Mutating a minibinder against a bacterial WYL domain-containing protein

An arginine on a loop is the most distinctive residue of this site on a bacterial WYL domain-containing protein. Its charged tip can pair with an acid, while its long stem offers a surface for nonpolar side chains. The binder facing it is a helical miniprotein of 76 residues. Every structure and outcome described here is computed, not measured.

Target sequence: MHSTNYRRTLITVASDTRAQKGTEPPHGKGSIAERQYVLLHNREYQLTSDELIFTVYADRQGIPAQERGRALKEYYAQGRACLRSSPLAKSYGWGFHFDDDGLLALVPVDSQRYAELIEDDSVTKLPAMRSKRA

Starting binder: MSEEKIKQIKAMAEEIEKIIEEIKKLGYNTSKFEAKLKEIMENVNGFSLTDLEVLFLATLRQLEKVKEKLEKEAKQ

Computed backbone of the complex, before any changes:
């Protein structure tokens, strides 16, 4: 069984991001970024990464609630891309902070909280994937 | 409230009830989980579908942790 979860970690914005502030993804598109934003924004430390990623997948696939337990196990039977690849961190200026229990929050790159997490040596920093090859 | 929203809410609540029943059969006192579900459903109109989805996911995670612990103890 594979996992995308982290603990005591900040996924920082991509080194090549052009975003200078946390920016809401385009509304009404049904994109992965939009759906992740809706689930996480103003709901700090309520979900794990595995829950977030699978819920977006299951909602987009139309998987009924009754089937989601089995579908979750099947989904994570193989490795899946983690939030380092999320456009929220790559392009829209959002860090992902995971607490000691693996619950996550969006943290705008332009916030005091983001700066505090960057300077907190107890928090592991892991950059989002770049959008372009170096 | 739309018919689709009501259907989705019922499906999520039913999944929670199934796991509550499973751990009750294993001897766990489920009254706290039952009260939490009751409170959510009594106030359902005050929640968006997304709010309910997040609340139910957190509840399911807590229930699964209890279930795994009980099943592991039963094997020992």
């Amino acid at each position: 069984m594979h996992s995308t979860n982290y603990r005591r970690t900040l996924i920082t914005v991509a080194s090549d991001t052009r975003a200078q502030k946390g920016t809401e993804p385009p509304h009404g598109k049904g994109s992965i970024a939009e759906r992740q934003y809706v689930l996480l924004h103003n709901r700090e430390y309520q979900l794990t990464s595995d829950e977030l990623i699978f819920t977006v997948y299951a909602d987009r696939q139309g998987i009924p609630a009754q089937e989601r337990g089995r579908a979750l196990k099947e989904y994570y039977a193989q490795g899946r891309a983690c939030l380092r690849s999320s456009p929220l961190a790559k392009s829209y200026g959002w860090g992902f902070h995971f607490d000691d229990d693996g619950l996550l929050a969006l943290v705008p790159v332009d916030s005091q909280r983001y700066a505090e997490l960057i300077e907190d040596d107890s928090v592991t920093k892991l950059p989002a994937m770049r959008s372009k090859r170096a | 409230m739309s018919e689709e929203k009501i259907k989705q809410i019922k499906a999520m609540a039913e999944e929670i009830e199934k796991i509550i029943e499973e751990i009750k059969k294993l001897g766990y006192n489920t009254s706290k989980f039952e009260a939490k579900l009751k409170e959510i459903m009594e106030n359902v109109n005050g929640f968006s579908l997304t709010d309910l989805e997040v609340l139910f996911l957190a509840t399911l995670r807590q229930l699964e942790k209890v279930k795994e612990k009980l099943e592991k103890e039963a094997k020992q």

The binder's third helix forms most of the starting interface. Its T50, V54 and L57 lie along a largely nonpolar stretch that includes target V38, L39 and L47. Binder D51 pairs with the loop arginine, R43, and binder R61 pairs with target E51, while binder E53 sits near another acid, target D59. Each variant is made from the best design so far, called the parent, and all mutations are in the binder.

With E15K and L57A in place, predicted binding is far weaker than for the parent. Binder E15, on the first helix, only grazes target A65 and Q66, whereas L57 rests against target L47 and T55. The variant cannot be placed reliably on the target. Losing the leucine's nonpolar bulk is the likelier cause, although the two mutations are not separated.

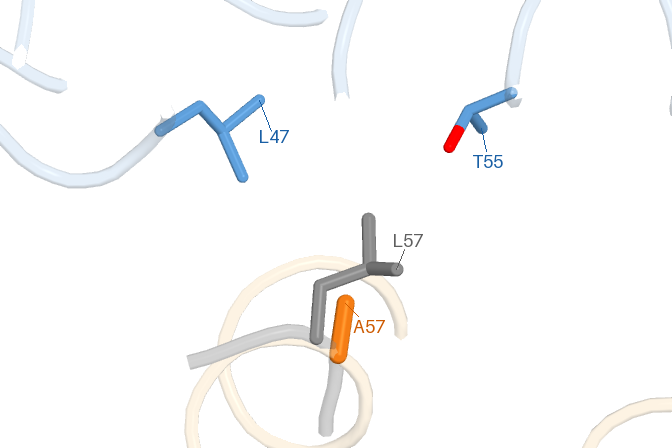
L57A is overlaid on the parent's pose, with the old side chain in gray, the new one in orange and target L47 and T55 in blue. These views use one predicted model apiece and draw its polar contacts as dashes; only those that persist from model to model count as bonds in the text.

There is reason to expect that G46K, on the second helix, makes binding stronger. Neither the glycine nor the lysine keeps a steady contact with the target, so the contacts do not explain the gain. Lysine generally suits a helix better than glycine does and may steady the binder's fold. This variant becomes the parent.

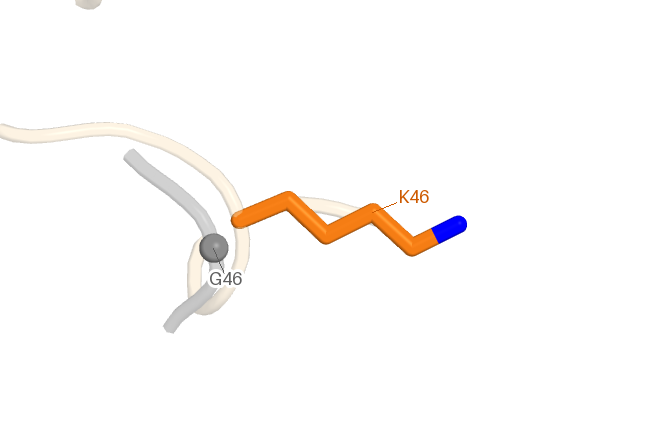
G46K is shown with no target residue near enough to draw.

After A11T, L57A and R61D, the binder is predicted to hold the target far more loosely than the parent does. Binder A11, on the first helix, only brushes target A65 and Q66. The other mutations remove the leucine's packing and put an acid where R61 forms a salt bridge with target E51. No dependable pose emerges, and lost packing and charge repulsion could both contribute.

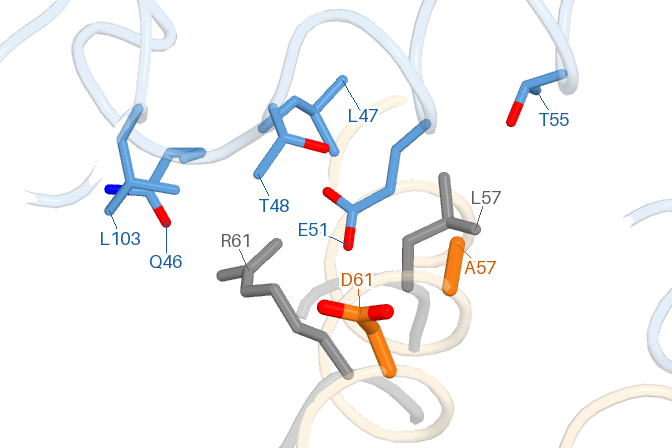
R61D and L57A are overlaid on the parent's pose beside target L47, E51 and T55.

The combination of D51N, E53D and R61K seems to hurt modelled binding greatly. Each mutation looks conservative, yet the variant has no trustworthy pose. Asparagine lacks the charge that pairs with target R43, aspartate shortens a side chain that bridges to target R68 in this parent, and lysine offers target E51 fewer hydrogen-bonding options than arginine. Any of these could matter.

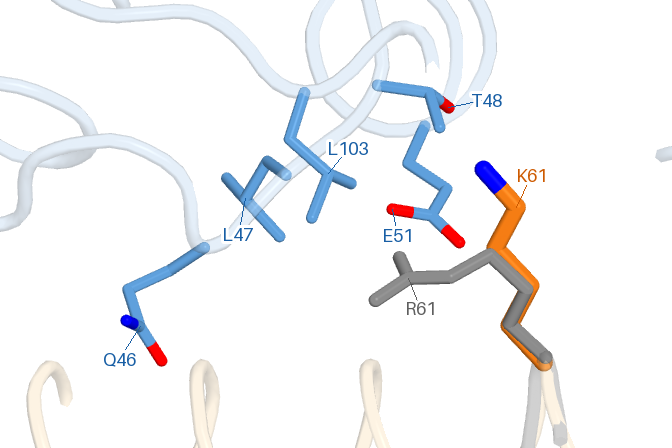
R61K is superimposed on the parent's pose near target Q46, L47 and E51.

With A11L, M12I and V54Y in place, computed binding is weaker than for the parent. Binder positions 11 and 12 still only skim the target. Y54 keeps the valine's contacts with target R43, Q46 and L47, and adds packing and a backbone hydrogen bond with L39. Elsewhere, binder F56 gains target R68 and binder L57 gains target E51. However, binder T50 loses target V38 and L39, binder L57 loses target L47, and binder K67 nears the like-charged target K73. The large ring may shift the helix, making new contacts at its neighbors' expense.

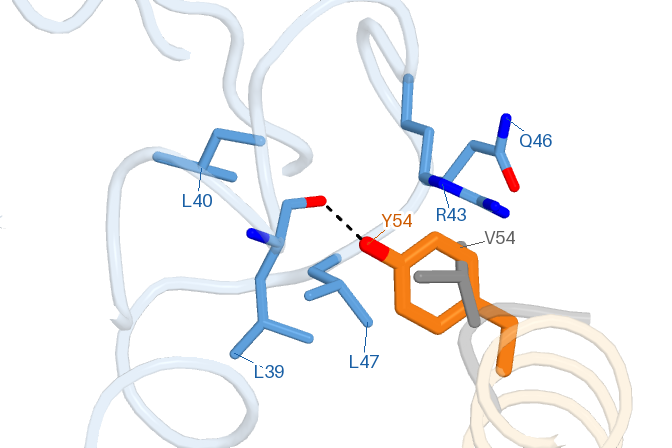
V54Y is shown with target L39, R43, Q46 and L47.

A11W with T50S can be expected to weaken binding. The tryptophan turns a glancing contact into packing against target P64, A65 and Q66. Serine, lacking threonine's methyl group, scarcely reaches target V38, L39 and R43. A reasonable inference is that added contact at the edge does not repay the loss on this nonpolar patch.

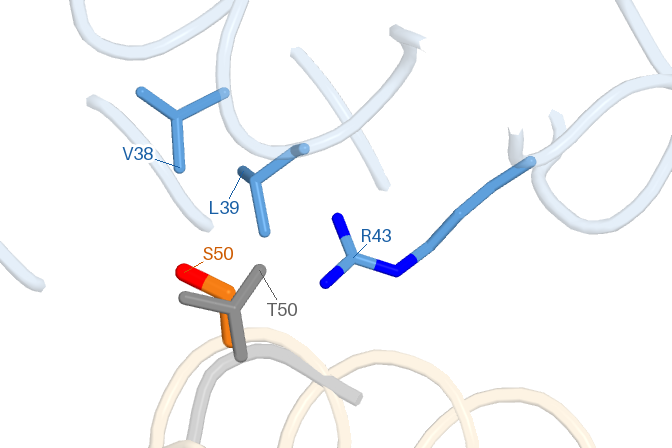
T50S is shown facing target V38, L39 and R43.

After D51S, E53R and R61Q, the predicted grip on the target is far looser than the parent's. The original side chains form salt bridges with target R43, R68 and E51, respectively. The mutations neutralize or reverse all those binder charges, which may be why no reliable pose is found, but their individual shares are unknown.

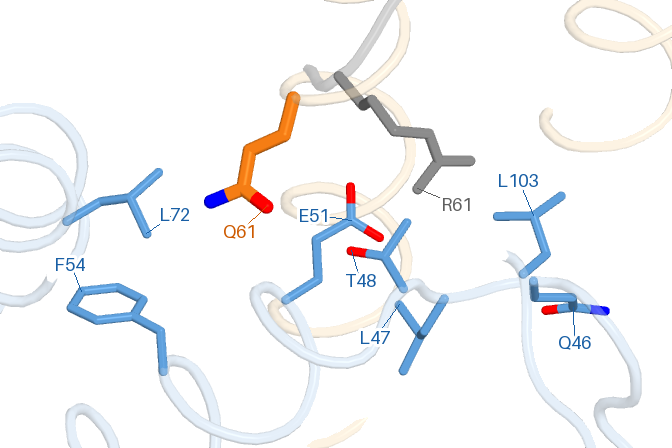
R61Q is shown among target Q46, L47, T48 and E51.

R61A on its own appears to do great harm to predicted binding. Alanine can neither lie against target E51 nor pair with its charge, and the binder's placement becomes uncertain. Because nothing else changes, this variant isolates the arginine. Its loss could be enough to explain the earlier results in which it is replaced along with other residues.

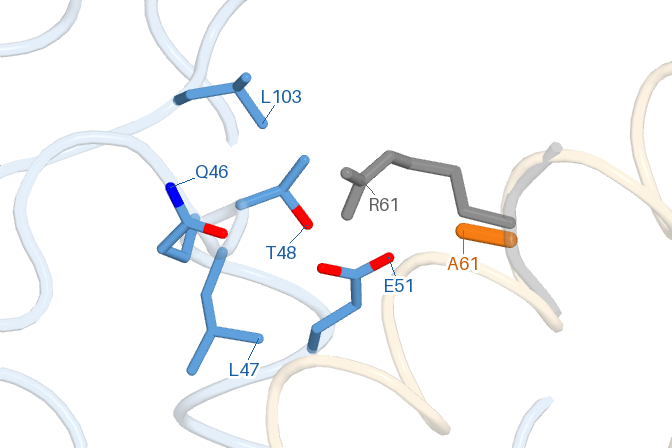
R61A is laid over the parent's pose next to target Q46, T48 and E51.

With E15A, L57H and R61K in place, modelled binding is far weaker than for the parent. Binder E15 rests on target Q66 in this parent, and alanine has less reach. Histidine brings a polar ring to the leucine's place against target L47 and T55. No credible pose results. Lysine again fails to preserve binding at position 61, hinting that charge alone is insufficient, though other mutations accompany it both times.

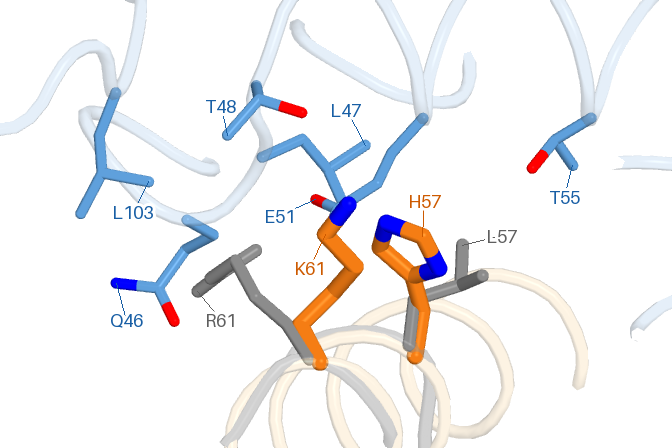
L57H and R61K are overlaid on the parent's pose with target L47, E51 and T55.

There is reason to expect that E15Y makes binding neither stronger nor weaker. The glutamate's contact with target Q66 disappears and the tyrosine finds no lasting partner, while binder K5 gains a salt bridge to target D59. Either the changes offset each other or this edge contact matters little. The parent still carries only G46K.

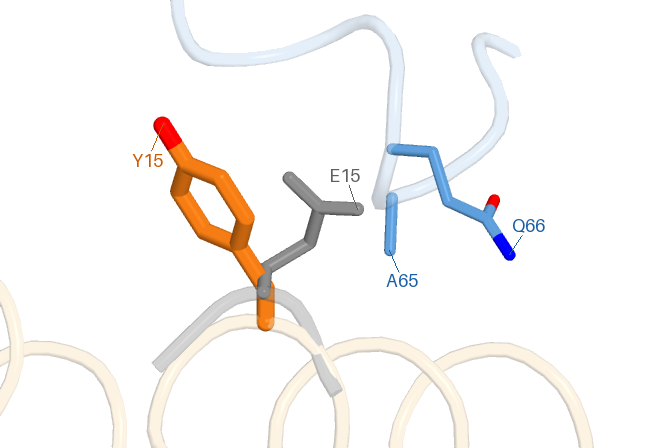
E15Y is shown near target A65 and Q66.

After Q8H and T50V, the binder is predicted to hold on more tightly than the parent does. On the first helix, Q8 has no consistent contact, but H8 settles against target A65 and R68. V50 keeps the threonine's contacts with target V38, L39 and R43 while exchanging a hydroxyl for a methyl, which plausibly suits these greasy surfaces better. Either mutation could supply the gain, and both are carried forward.

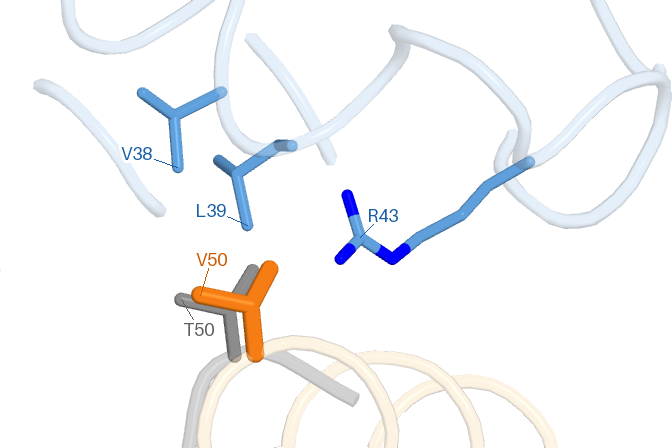
T50V is shown against target V38, L39 and R43.

Together, K5E, E53Q and A58G seem to help computed binding. Binder E53 sits close to the like charge of target D59, whereas neutral Q53 forms a hydrogen bond with it. Binder positions 5 and 58 give up faint contacts with target D59 and Q46, respectively. Binder L57 gains packing against target T55, and binder H8 loses target R68. Replacing repulsion with a hydrogen bond is an attractive explanation, but it is not tested alone. All three mutations pass into the new parent.

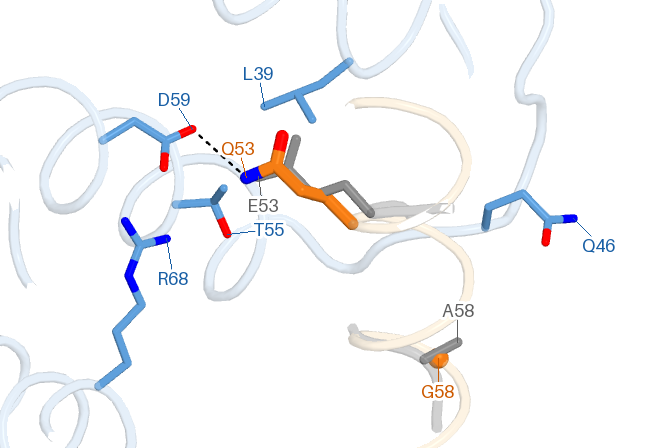
E53Q and A58G are shown with target Q46, T55, D59 and R68.

With D51N and R61V in place, predicted binding falls far below the parent's. In the parent, binder R61 pairs with target E51 and donates a hydrogen bond to the backbone of target Q46. Valine can do neither, and N51 cannot keep the salt bridge to target R43. The variant has no dependable pose, much as when the arginine alone is lost.

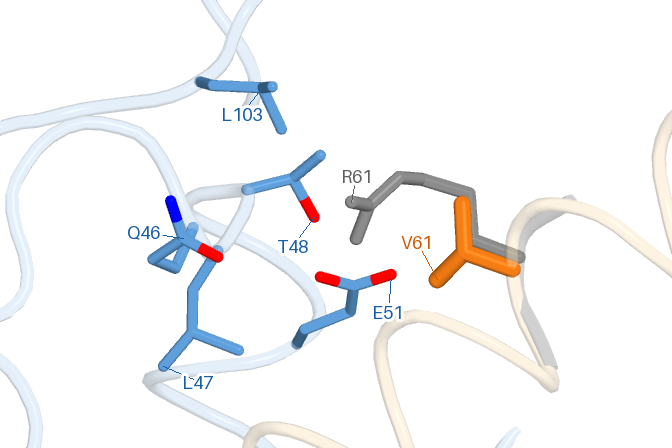
R61V is superimposed on the parent's pose beside target Q46, L47 and E51.

Q53R with R61Y is expected to make binding much weaker. The first mutation replaces the hydrogen-bond partner of target D59, and the second offers target E51 an uncharged ring. An arginine at binder position 53 might in principle pair with D59, but no reliable pose supports this, and it does not appear to compensate for the one removed.

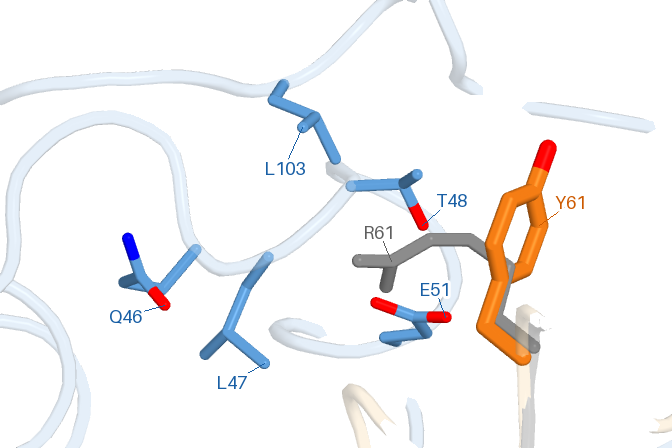
R61Y is laid over the parent's pose near target Q46, T48 and E51.

After R61G, the modelled hold on the target is far looser than the parent's. Glycine leaves no side chain to reach target E51 or Q46, and the binder cannot be placed with confidence. It may also loosen the helix, but helix-friendly alanine fares badly too, so the missing arginine interactions are the simpler explanation.

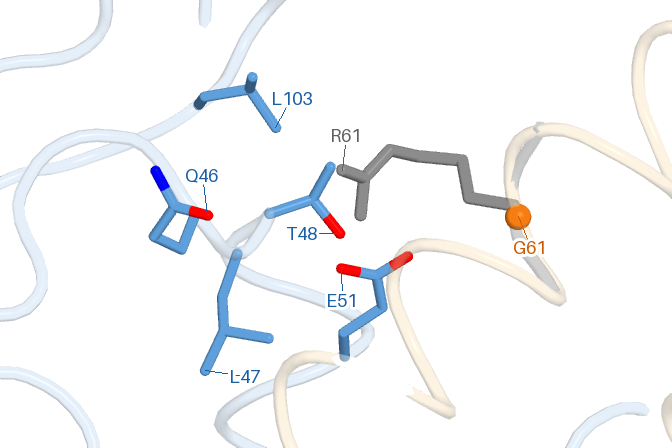
R61G is overlaid on the parent's pose with target Q46, L47 and E51.

A11H with L57R seems to damage predicted binding severely. In this parent, binder A11 lies against target Q66 and binder L57 against target L47 and T55. The variant has no trustworthy pose even though R61 is intact. Putting a long, charged side chain in the leucine's nonpolar seat is probably costly, though the histidine may contribute.

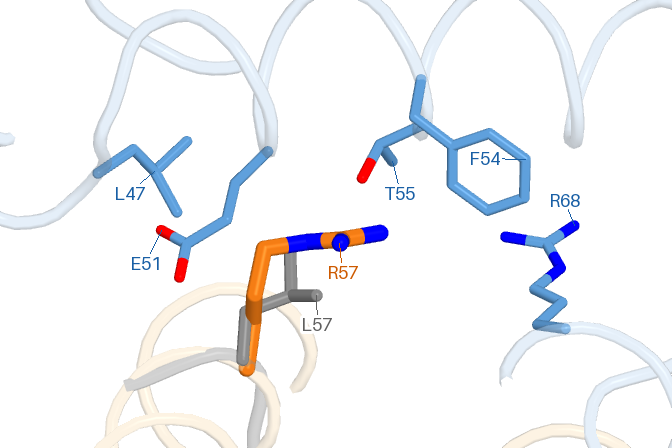
L57R is superimposed on the parent's pose among target L47, E51, T55 and R68.

With A11P in place, computed binding is weaker than for the parent. The alanine's packing against target Q66 dwindles to a light touch on A65 and Q66, and binder H8 loses target A65. Proline lacks the backbone hydrogen that a helix needs, so it may distort the first helix and displace its neighbors. The parent is kept.

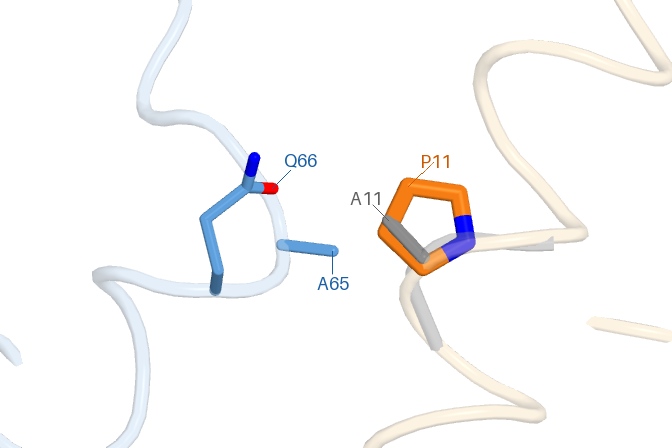
A11P is shown beside target A65 and Q66.

The best design overall carries K5E, Q8H, G46K, T50V, E53Q and A58G. It is predicted to bind far better than the starting binder, and its interface is modelled with confidence.

Final binder: MSEEEIKHIKAMAEEIEKIIEEIKKLGYNTSKFEAKLKEIMENVNKFSLVDLQVLFLGTLRQLEKVKEKLEKEAKQ

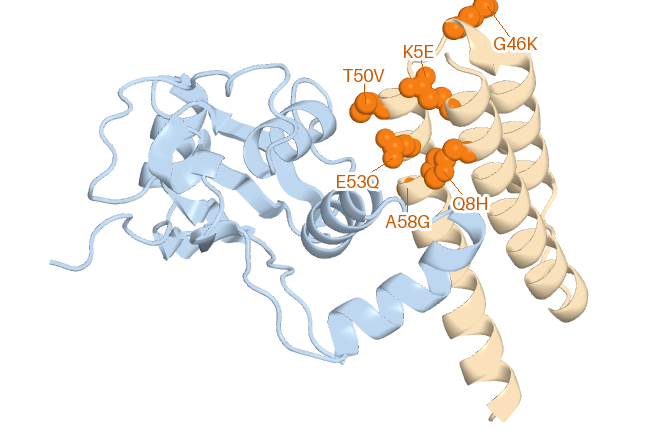
The whole final complex is shown with the target in pale blue, the binder in pale orange and the side chains that differ from the start as orange spheres.

The predictions favor a binder whose third helix carries the interface. The clearest preference is for arginine at binder position 61, reaching target E51 and the backbone of Q46. Leucine is favored at binder position 57, against target L47 and T55, although its replacements always come with other mutations. Compact nonpolar side chains, valine in the best design, suit binder positions 50 and 54 along target V38, L39, R43 and L47. With less direct support, the predictions favor aspartate at binder position 51 opposite target R43, and a neutral hydrogen-bonding glutamine at 53 opposite target D59.

On the first helix, the best design has histidine at position 8 and alanine at 11, while position 15 tolerates tyrosine. Away from the interface, lysine is favored over glycine at binder position 46. The predictions argue against replacing binder R61 or putting proline at position 11. More tentatively, they argue against a small, polar or charged residue at binder position 57, serine at 50 and a bulky ring at 54.